The site on UPF0758 protein HEAR2468, from Herminiimonas arsenicoxydans, posed a problem of mixed chemistry. A binder had to cover a helical surface rich in leucine, valine and phenylalanine while accommodating the charged side chains and loop backbone around it.

Target sequence: MAITDWPEEQRPRERLIRHGAAILSDAELLAVFLRVGVTGKSAVDLGRDMVAHFGSLNGLFSATLNDFSKINGLGPAKYAQLQAVLELARRSLCEELQAGVALNSPQAVKQYLQLLLSGRAYESFVILFLDVKNRLIVCDEMFRGTLTHTSVYPREIVKAALGHNAASVILAHNHPSGTPEPSAADQTLTQALKQALMLIDVRVLDHFVVAGKQVYSFAEQGQL

Starting design, a 64-residue minibinder: GEEERLRRILRQLRAELMRVFRERAEEQARNGPDSPRAQQLEREIAQILMAIAVVMMLLSELAQ

Predicted complex (target, then binder):
């Protein structure tokens, strides 16, 4: 039975617009995204199958194209569309955080960085520039690609820190491989940046490595 | 209209996301990273993120 055969007030899209998203199940939210079902299944039925297959929305968000495509009716086009809308939602979160809200603990920083970096297929090095009250000034991607000692120049980081009038920084990057432990190059770079920023009284509070659901902290491991 | 209603929903979802995001961080600091309540808040964050994505998609379609 197609969703368009339902009374308008029962359709997930119309319910969302009238009553907000909080009343919708995960399957109903996915049905709005999917729009149409497949032969023999409504969009809500297909959304239910997705949640069951991946175990949770977070499981779905982390799915590979190959695993995603095992579900009838889901393929590369829908996968690309899902990843695109999720990226837009993640950017919306970044905008809210740059307004000075919520990065007030190590756990909040880890959650933010996981949302920002875990979905990237490439290595990305970012810096969170913080003010004297530890509020986020800006999150800048300083380098994209394989990190080596020669890929990120301390001079450029020092210039950025001065330009933002930062009191402290948090360093972060991701390992698309899924291995959270830092490389020797990561450790060397961290020490080089820490030394350079110390000369201008900018403290490196931590360096995080994001690998999927795992987040490694240099500070927590005594390696900062 | 529909656009105005969707923009109001988006503002509410963004506010709720920030509230739940902060609440989960506080819960983890108090009771550990994997407490049952922290896990529930993680699921709520995922639900809100999906809802934001859907609302942003719908708003994009109205702008065409």
């Amino acid at each position: 039975m197609a969703i368009t055969d339902w009374p308008e007030e029962q359709r997930p899209r119309e319910r969302l617009i009238r009553h907000g998203a909080a009343i919708l199940s995960d399957a109903e939210l996915l049905a709005v995204f999917l729009r149409v079902g497949v032969t023999g299944k409504s969009a809500v039925d297909l959304g239910r199958d997705m949640v069951a297959h991946f175990g949770s929305l977070n499981g779905l968000f982390s799915a590979t194209l190959n695993d995603f495509s095992k579900i009838n009716g889901l393929g590369p086009a829908k996968y690309a569309q899902l990843q695109a809308v999720l990226e837009l939602a993640r950017r919306s979160l970044c905008e809210e955080l740059q307004a000075g809200v919520a990065l007030n603990s190590p756990q909040a920083v880890k959650q933010y960085l996981q949302l920002l970096l875990s979905g990237r297929a490439y290595e990305s090095f970012v810096i969170l520039f913080l003010d004297v009250k530890n509020r986020l000034i800006v999150c800048d991607e300083m380098f994209r690609g394989t990190l080596t000692h020669t890929s990120v120049y301390p001079r450029e980081i020092v210039k950025a820190a001065l330009g933002h009038n930062a009191a402290s920084v948090i360093l972060a990057h991701n390992h698309p491989s899924g291995t959270p432990e830092p490389s020797a190059a990561d450790q060397t770079l961290t020490q080089a940046l820490k030394q350079a920023l110390m000369l201008i009284d900018v403290r490196v509070l931590d360096h995080f490595v994001v690998a999927g659901k795992q987040v490694y902290s240099f500070a927590e491991q005594g390696q900062l | 209209g529909e656009e105005e209603r969707l923009r109001r929903i988006l503002r509410q979802l963004r506010a709720e996301l920030m509230r739940v995001f902060r609440e989960r961080a506080e819960e983890q600091a108090r009771n550990g990273p994997d407490s049952p309540r922290a896990q529930q808040l993680e699921r709520e964050i995922a639900q809100i993120l999906m809802a934001i994505a859907v609302v942003m998609m719908l708003l994009s379609e109205l702008a065409q």

Nothing here was measured; every structure and every effect on binding was predicted. Both binder helices met the target. Below, mutated residues belong to the binder, and the residues they touched belong to the target.

The first step was M18R+M56L. On helix 1, M18 lay against the target's E96, L97 and V101, while M56 on helix 2 touched L88. The predicted binding call was no change, so the start remained the running best. R18 formed a salt bridge with E96 but gave up the methionine's packing, plausibly an even trade, and L56 still met L88.

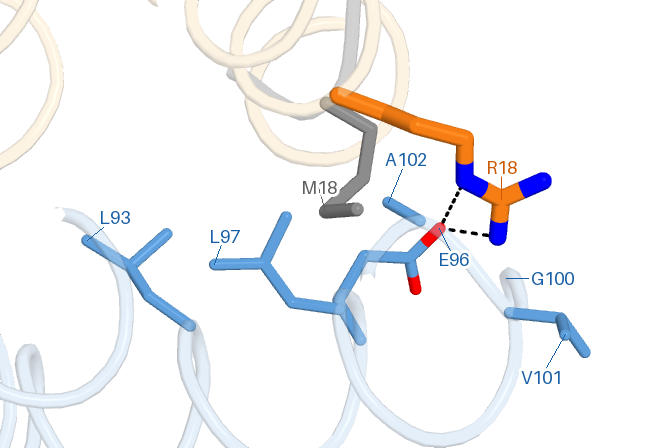
M18R is shown with the old side chain in gray, the new one in orange and target residues including E96, L97 and V101 in blue. Throughout, dashed lines are the polar contacts of just the one model drawn; the text counts only contacts that most of the models share.

L17V+L49F changed two leucines, L17 on helix 1 against L93 and L49 on helix 2 against A89. Versus the running best, this was predicted to be an equally good binder and was not kept. V17 only grazed L93, whereas F49 spread across F61, L86, A89, R90 and L93. The effects may have cancelled, or both may have been small.

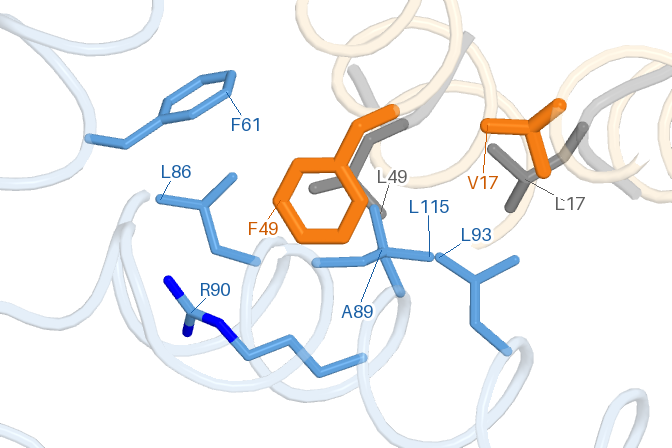
L49F and L17V are shown with target F61, L86, A89, R90 and L93.

M18R+E42K+L49F revisited the methionine by E96 and the leucine on A89, and added E42 of helix 2, which only brushed N58. With these in place, modelled binding fell slightly. R18 again paired with E96, F49 again packed broadly, and K42 hardly reached the target. The contacts did not explain the decline.

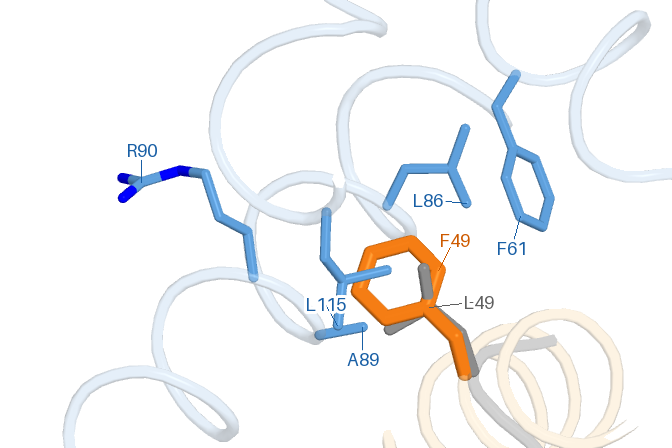
L49F is shown with target F61, L86, A89, R90 and L115.

In Q28H+M57Y, the original glutamine on helix 1 rested on Q107 and the methionine on helix 2 on F33. The computed call was a loss. H28 kept Q107 and hydrogen-bonded to Q111, but Y57 left F33 for V85, and the binder's M50 also lost F33. Uncovering that aromatic ring was a plausible cost, though the two mutations were not separated.

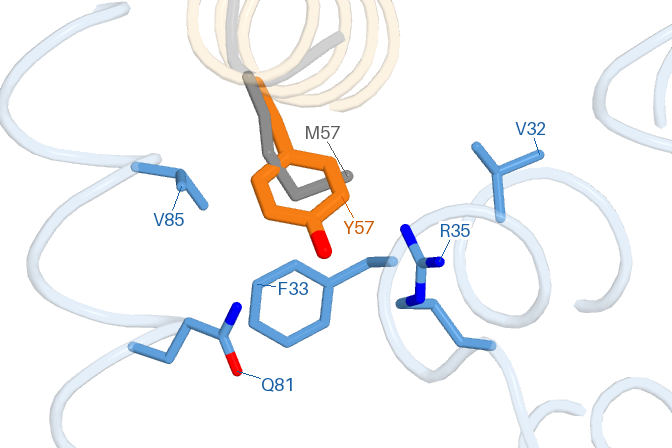
M57Y is shown with target V32, F33 and V85.

R5N+E42R+L49Q replaced residues that lay on I17, near N58 and on A89, respectively. This variant was predicted to be the weaker binder. N5 and Q49 made only glancing contacts, and R42 reached N58 but approached the positive charge of K213. Lost packing, repulsion and a polar amide beside a hydrophobic patch could each have contributed.

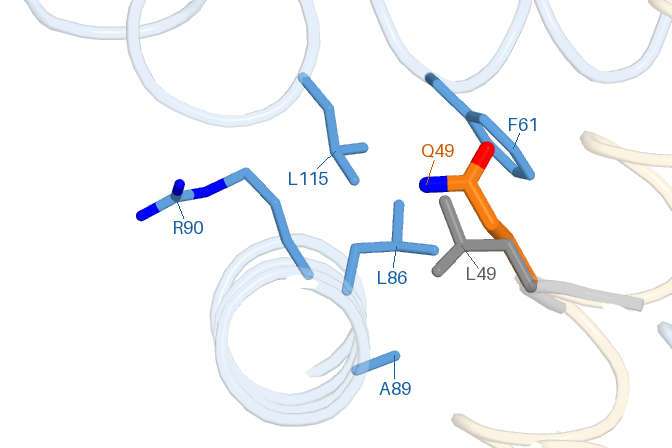
L49Q is shown with target F61, A89 and L115.

R14Y altered a helix 1 arginine that hydrogen-bonded to S92 and lay along E96. With it in place, predicted binding fell. The tyrosine preserved both contacts, so the cost may have come from removing a positive charge beside the acidic E96.

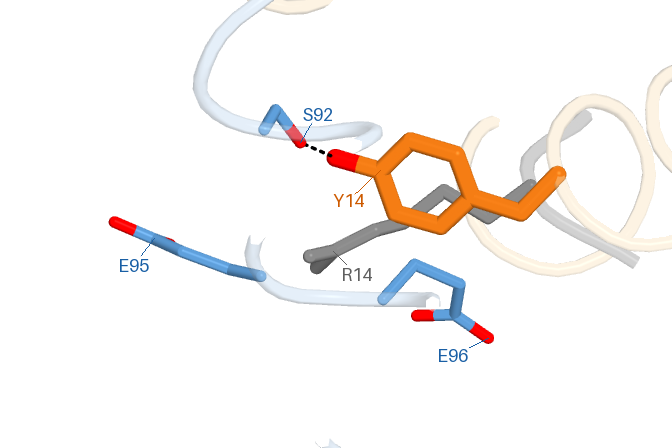
R14Y is shown with target S92, E95 and E96.

A53M lengthened a helix 2 side chain that sat against V85. The computed binding call was a large loss. M53 reached F61, V85 and L86, but the binder's L49 came off A89 and its I9 off L16. The helix probably lay too close here to take a methionine without shifting.

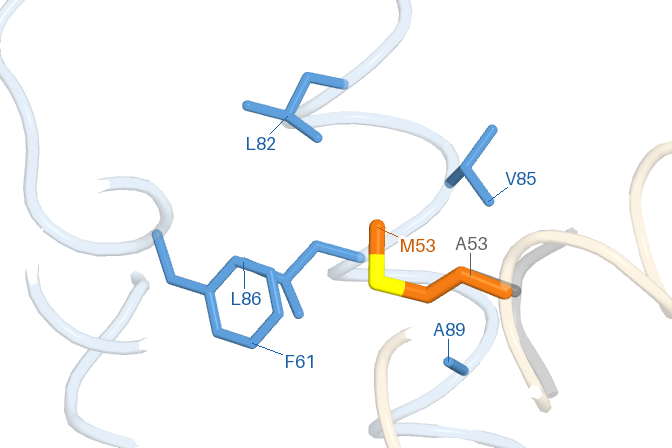
A53M is shown with target F61, V85 and L86.

E2W+A51L changed a glutamate that paired with R13 and touched I17, along with a helix 2 alanine facing L29. Versus the running best, the variant was expected to bind far more weakly. It could not be placed reliably on the target, leaving no contacts to interpret. A broken salt bridge and crowding at L29 were both possible causes.

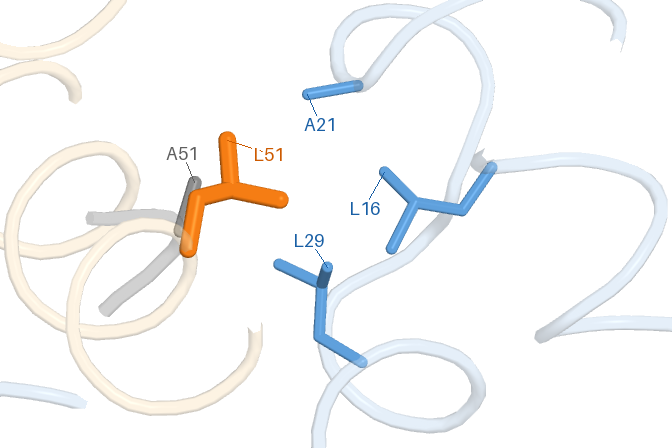
A51L is shown with target L16, A21 and L29.

M18F put a ring where methionine had met E96, L97 and V101. Modelled binding fell slightly. F18 held E96 and L97 and exchanged V101 for L93, while the binder's A25 lost A108, suggesting that the rigid ring nudged helix 1.

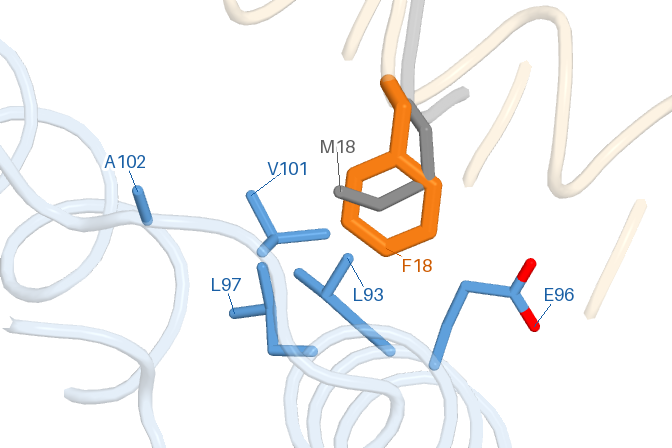
M18F is shown with target L93, E96, L97 and V101.

M56L+M57Q replaced the methionines on L88 and F33. The predicted call was no change, and the start was still the running best. L56 stayed on L88, and Q57 hydrogen-bonded to the backbone of F33. That bond may have compensated for lost packing, whereas the earlier tyrosine had left F33 altogether.

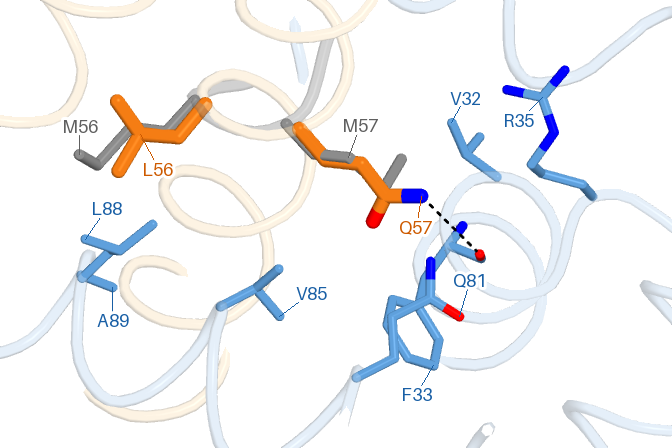
M57Q and M56L are shown with target F33, V85 and L88.

Q28S shortened the glutamine resting on Q107. The variant was predicted to be a slightly stronger binder and became the running best. S28 had no persistent partner in this model, although the binder's F21 picked up A102. A smaller residue may have let this end of helix 1 settle.

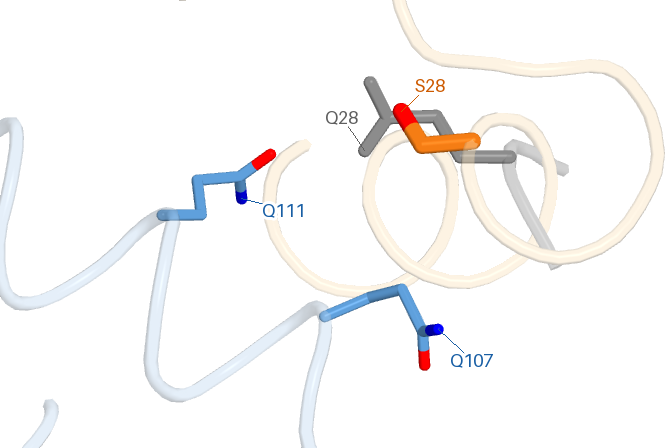
Q28S is shown with target Q107 and Q111.

On that background, L58W+E61W changed the end of helix 2, where L58 touched V32 and E61 formed a salt bridge with R35. With both tryptophans in place, computed binding fell sharply. W61 lay against R35 without the charge pairing. W58 reached R13 and I17 as well as V32, while the binder's E2 and I9 lost I17, as though the added bulk had displaced helix 1.

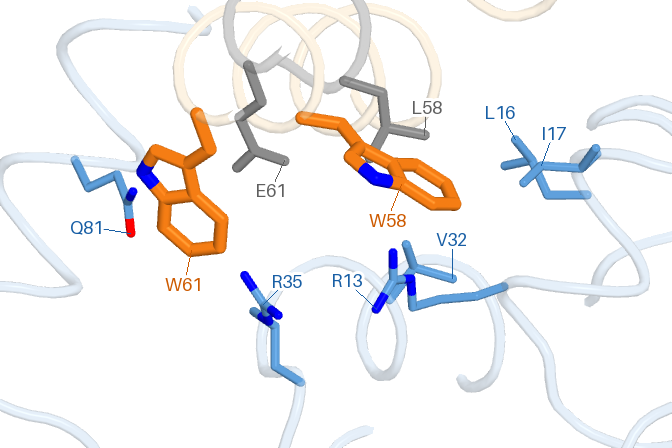
L58W and E61W are shown with target R13, I17, V32 and R35.

L17A+E42K+Q47R changed the leucine on L93, the glutamate skimming N58 and K213, and a helix 2 glutamine on L57. The predicted binding call was a gain, and all three were carried forward. A17 still touched L93, and K42 remained peripheral. R47 lay against L29 and L57 and hydrogen-bonded to the backbone of the target's A21, A22 and L24. Arginine can donate to several loop carbonyls at once, which made it the likeliest contributor, though no variant isolated it.

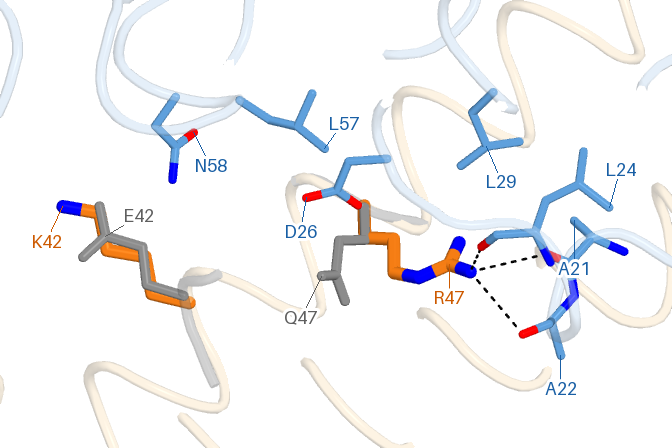
Q47R and E42K are shown with target A21, A22, L24, D26 and N58.

M56I replaced a methionine that now touched both L88 and S92. Versus the new running best, it was modelled as an equally good binder and was not kept. I56 retained only L88, as leucine had, suggesting that several medium-sized hydrophobic residues could serve here.

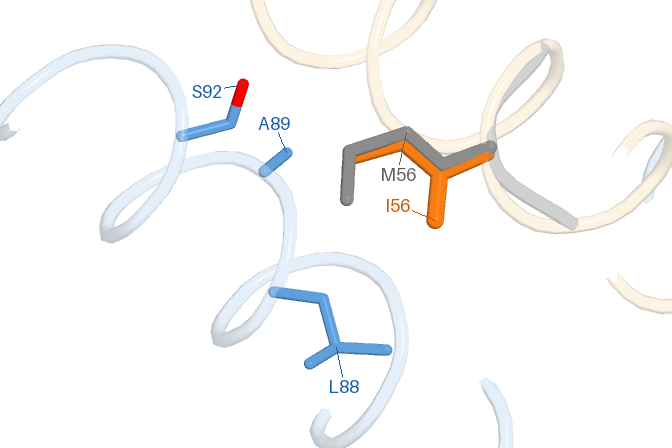
M56I is shown with target L88, A89 and S92.

F21M+M50F+A51G involved both helices. The binder's F21 covered a patch including L97, A108, Q111 and Y112, its M50 met L30, F33, F61 and L82, and its A51 faced L29. Predicted binding stayed level, and the running best stood. M21 covered less of the target, F50 added L29, and G51 nearly lost contact, so gains and losses may have balanced.

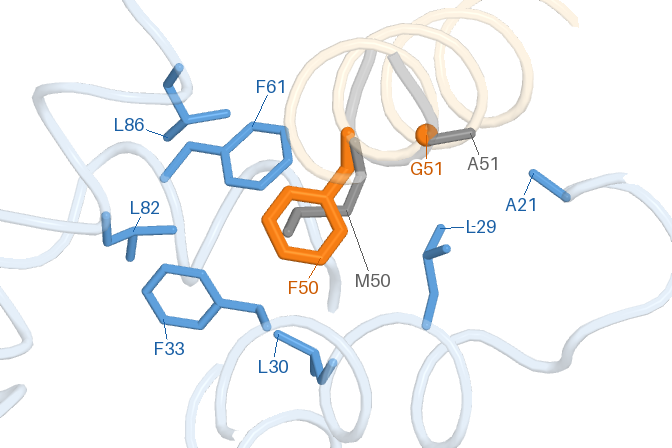
M50F and A51G are shown with target L29, L30, F33, F61 and L82.

A53V added two methyl groups to the alanine now lying against V85 and L86. The computed call was a loss. Valine reached no new partner, and the binder's F21 lost its backbone hydrogen bond to Q111. Together with the methionine result, this suggested little room for anything beyond alanine.

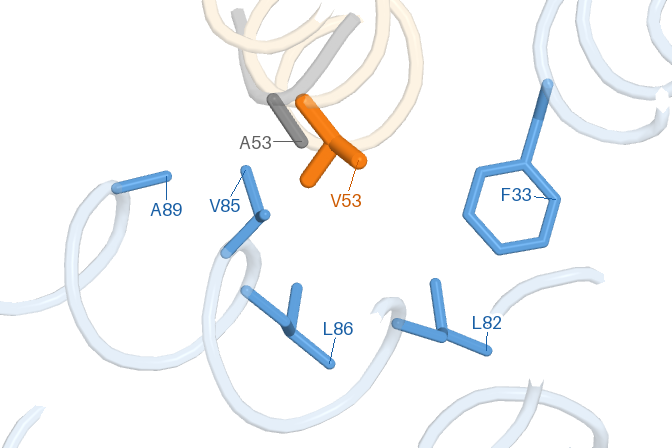
A53V is shown with target L82, V85 and L86.

M18R+I52V changed the methionine then on E96, L97 and G100, and a helix 2 isoleucine on A89. The variant was predicted to bind slightly more strongly and became the running best. R18 paired with E96 while retaining L97, V52 touched A89 and L93, and the binder's L49 also reached L93. Since M18R had brought no gain in two earlier combinations, the benefit may have depended on V52 or on the changed background.

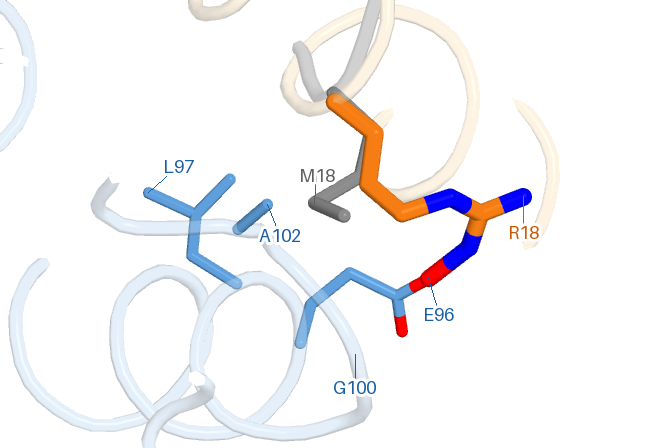
M18R is shown with target E96, L97 and G100.

R14Y+R24L replaced two helix 1 arginines, the first bonded to S92 and salt-bridged to E96, the second resting on Q111. Modelled binding stayed level, and the pair was not kept. Y14 hydrogen-bonded to S92 and touched L93 and E96, while L24 stayed on Q111 and added a backbone hydrogen bond. R14Y alone had been a loss; here R18 may have supplied the charge beside E96, or L24 may have compensated.

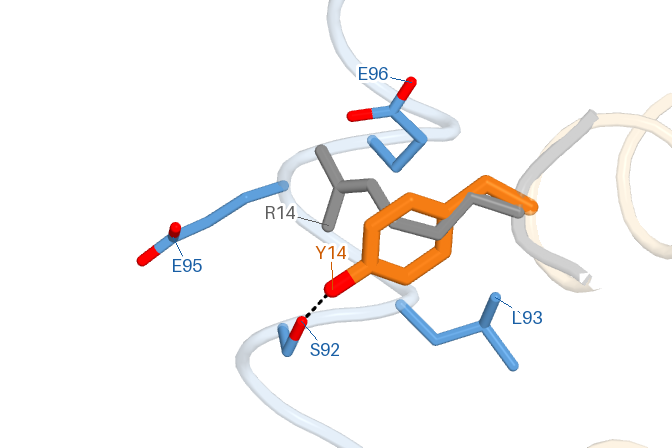
R14Y is shown with target S92, L93 and E96.

The overall best design carried L17A+M18R+Q28S+E42K+Q47R+I52V. It was predicted to bind far better than the start, with a confidently modelled interface.

Final sequence: GEEERLRRILRQLRAEARRVFRERAEESARNGPDSPRAQQLKREIARILMAVAVVMMLLSELAQ

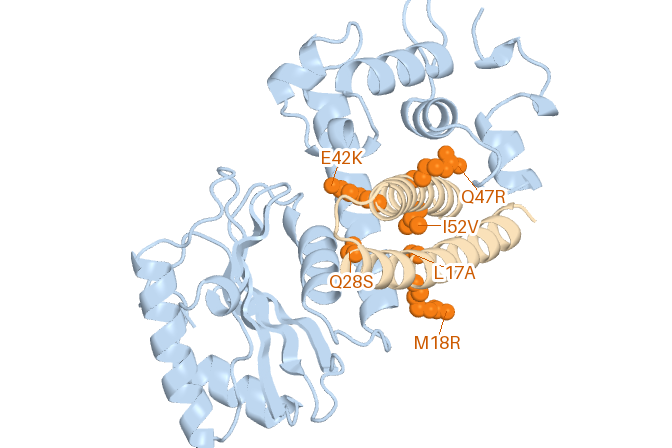
The final complex is shown with the target in pale blue, the binder in pale orange and the side chains that differ from the start as orange spheres.

The predictions favored a hydrophobic face on binder helix 2, with L49, M50, V54 and M57 covering the target's L30, V32, F33, F61 and L86, and a small alanine at 53 against V85. On helix 1, L6 and I9 covered the target's I17, and F21 lay against A108 and Y112. Around this packing, the best design placed arginine at 47 for the target's loop backbone and D26, arginines at 14 and 18 for E96, and glutamates at 2 and 61 for R13 and R35. Serine was slightly preferred to glutamine at binder position 28, while 17 and 56 tolerated several aliphatic side chains.

The predictions argued most clearly against enlarging position 53 and, by inference, against leaving the target's E96 without a positive neighbor. With less certainty, because the mutations came in combinations, they also disfavored glutamine at 49, tyrosine at 57, added bulk at 51 or 58, and tryptophan in place of either salt-bridging glutamate.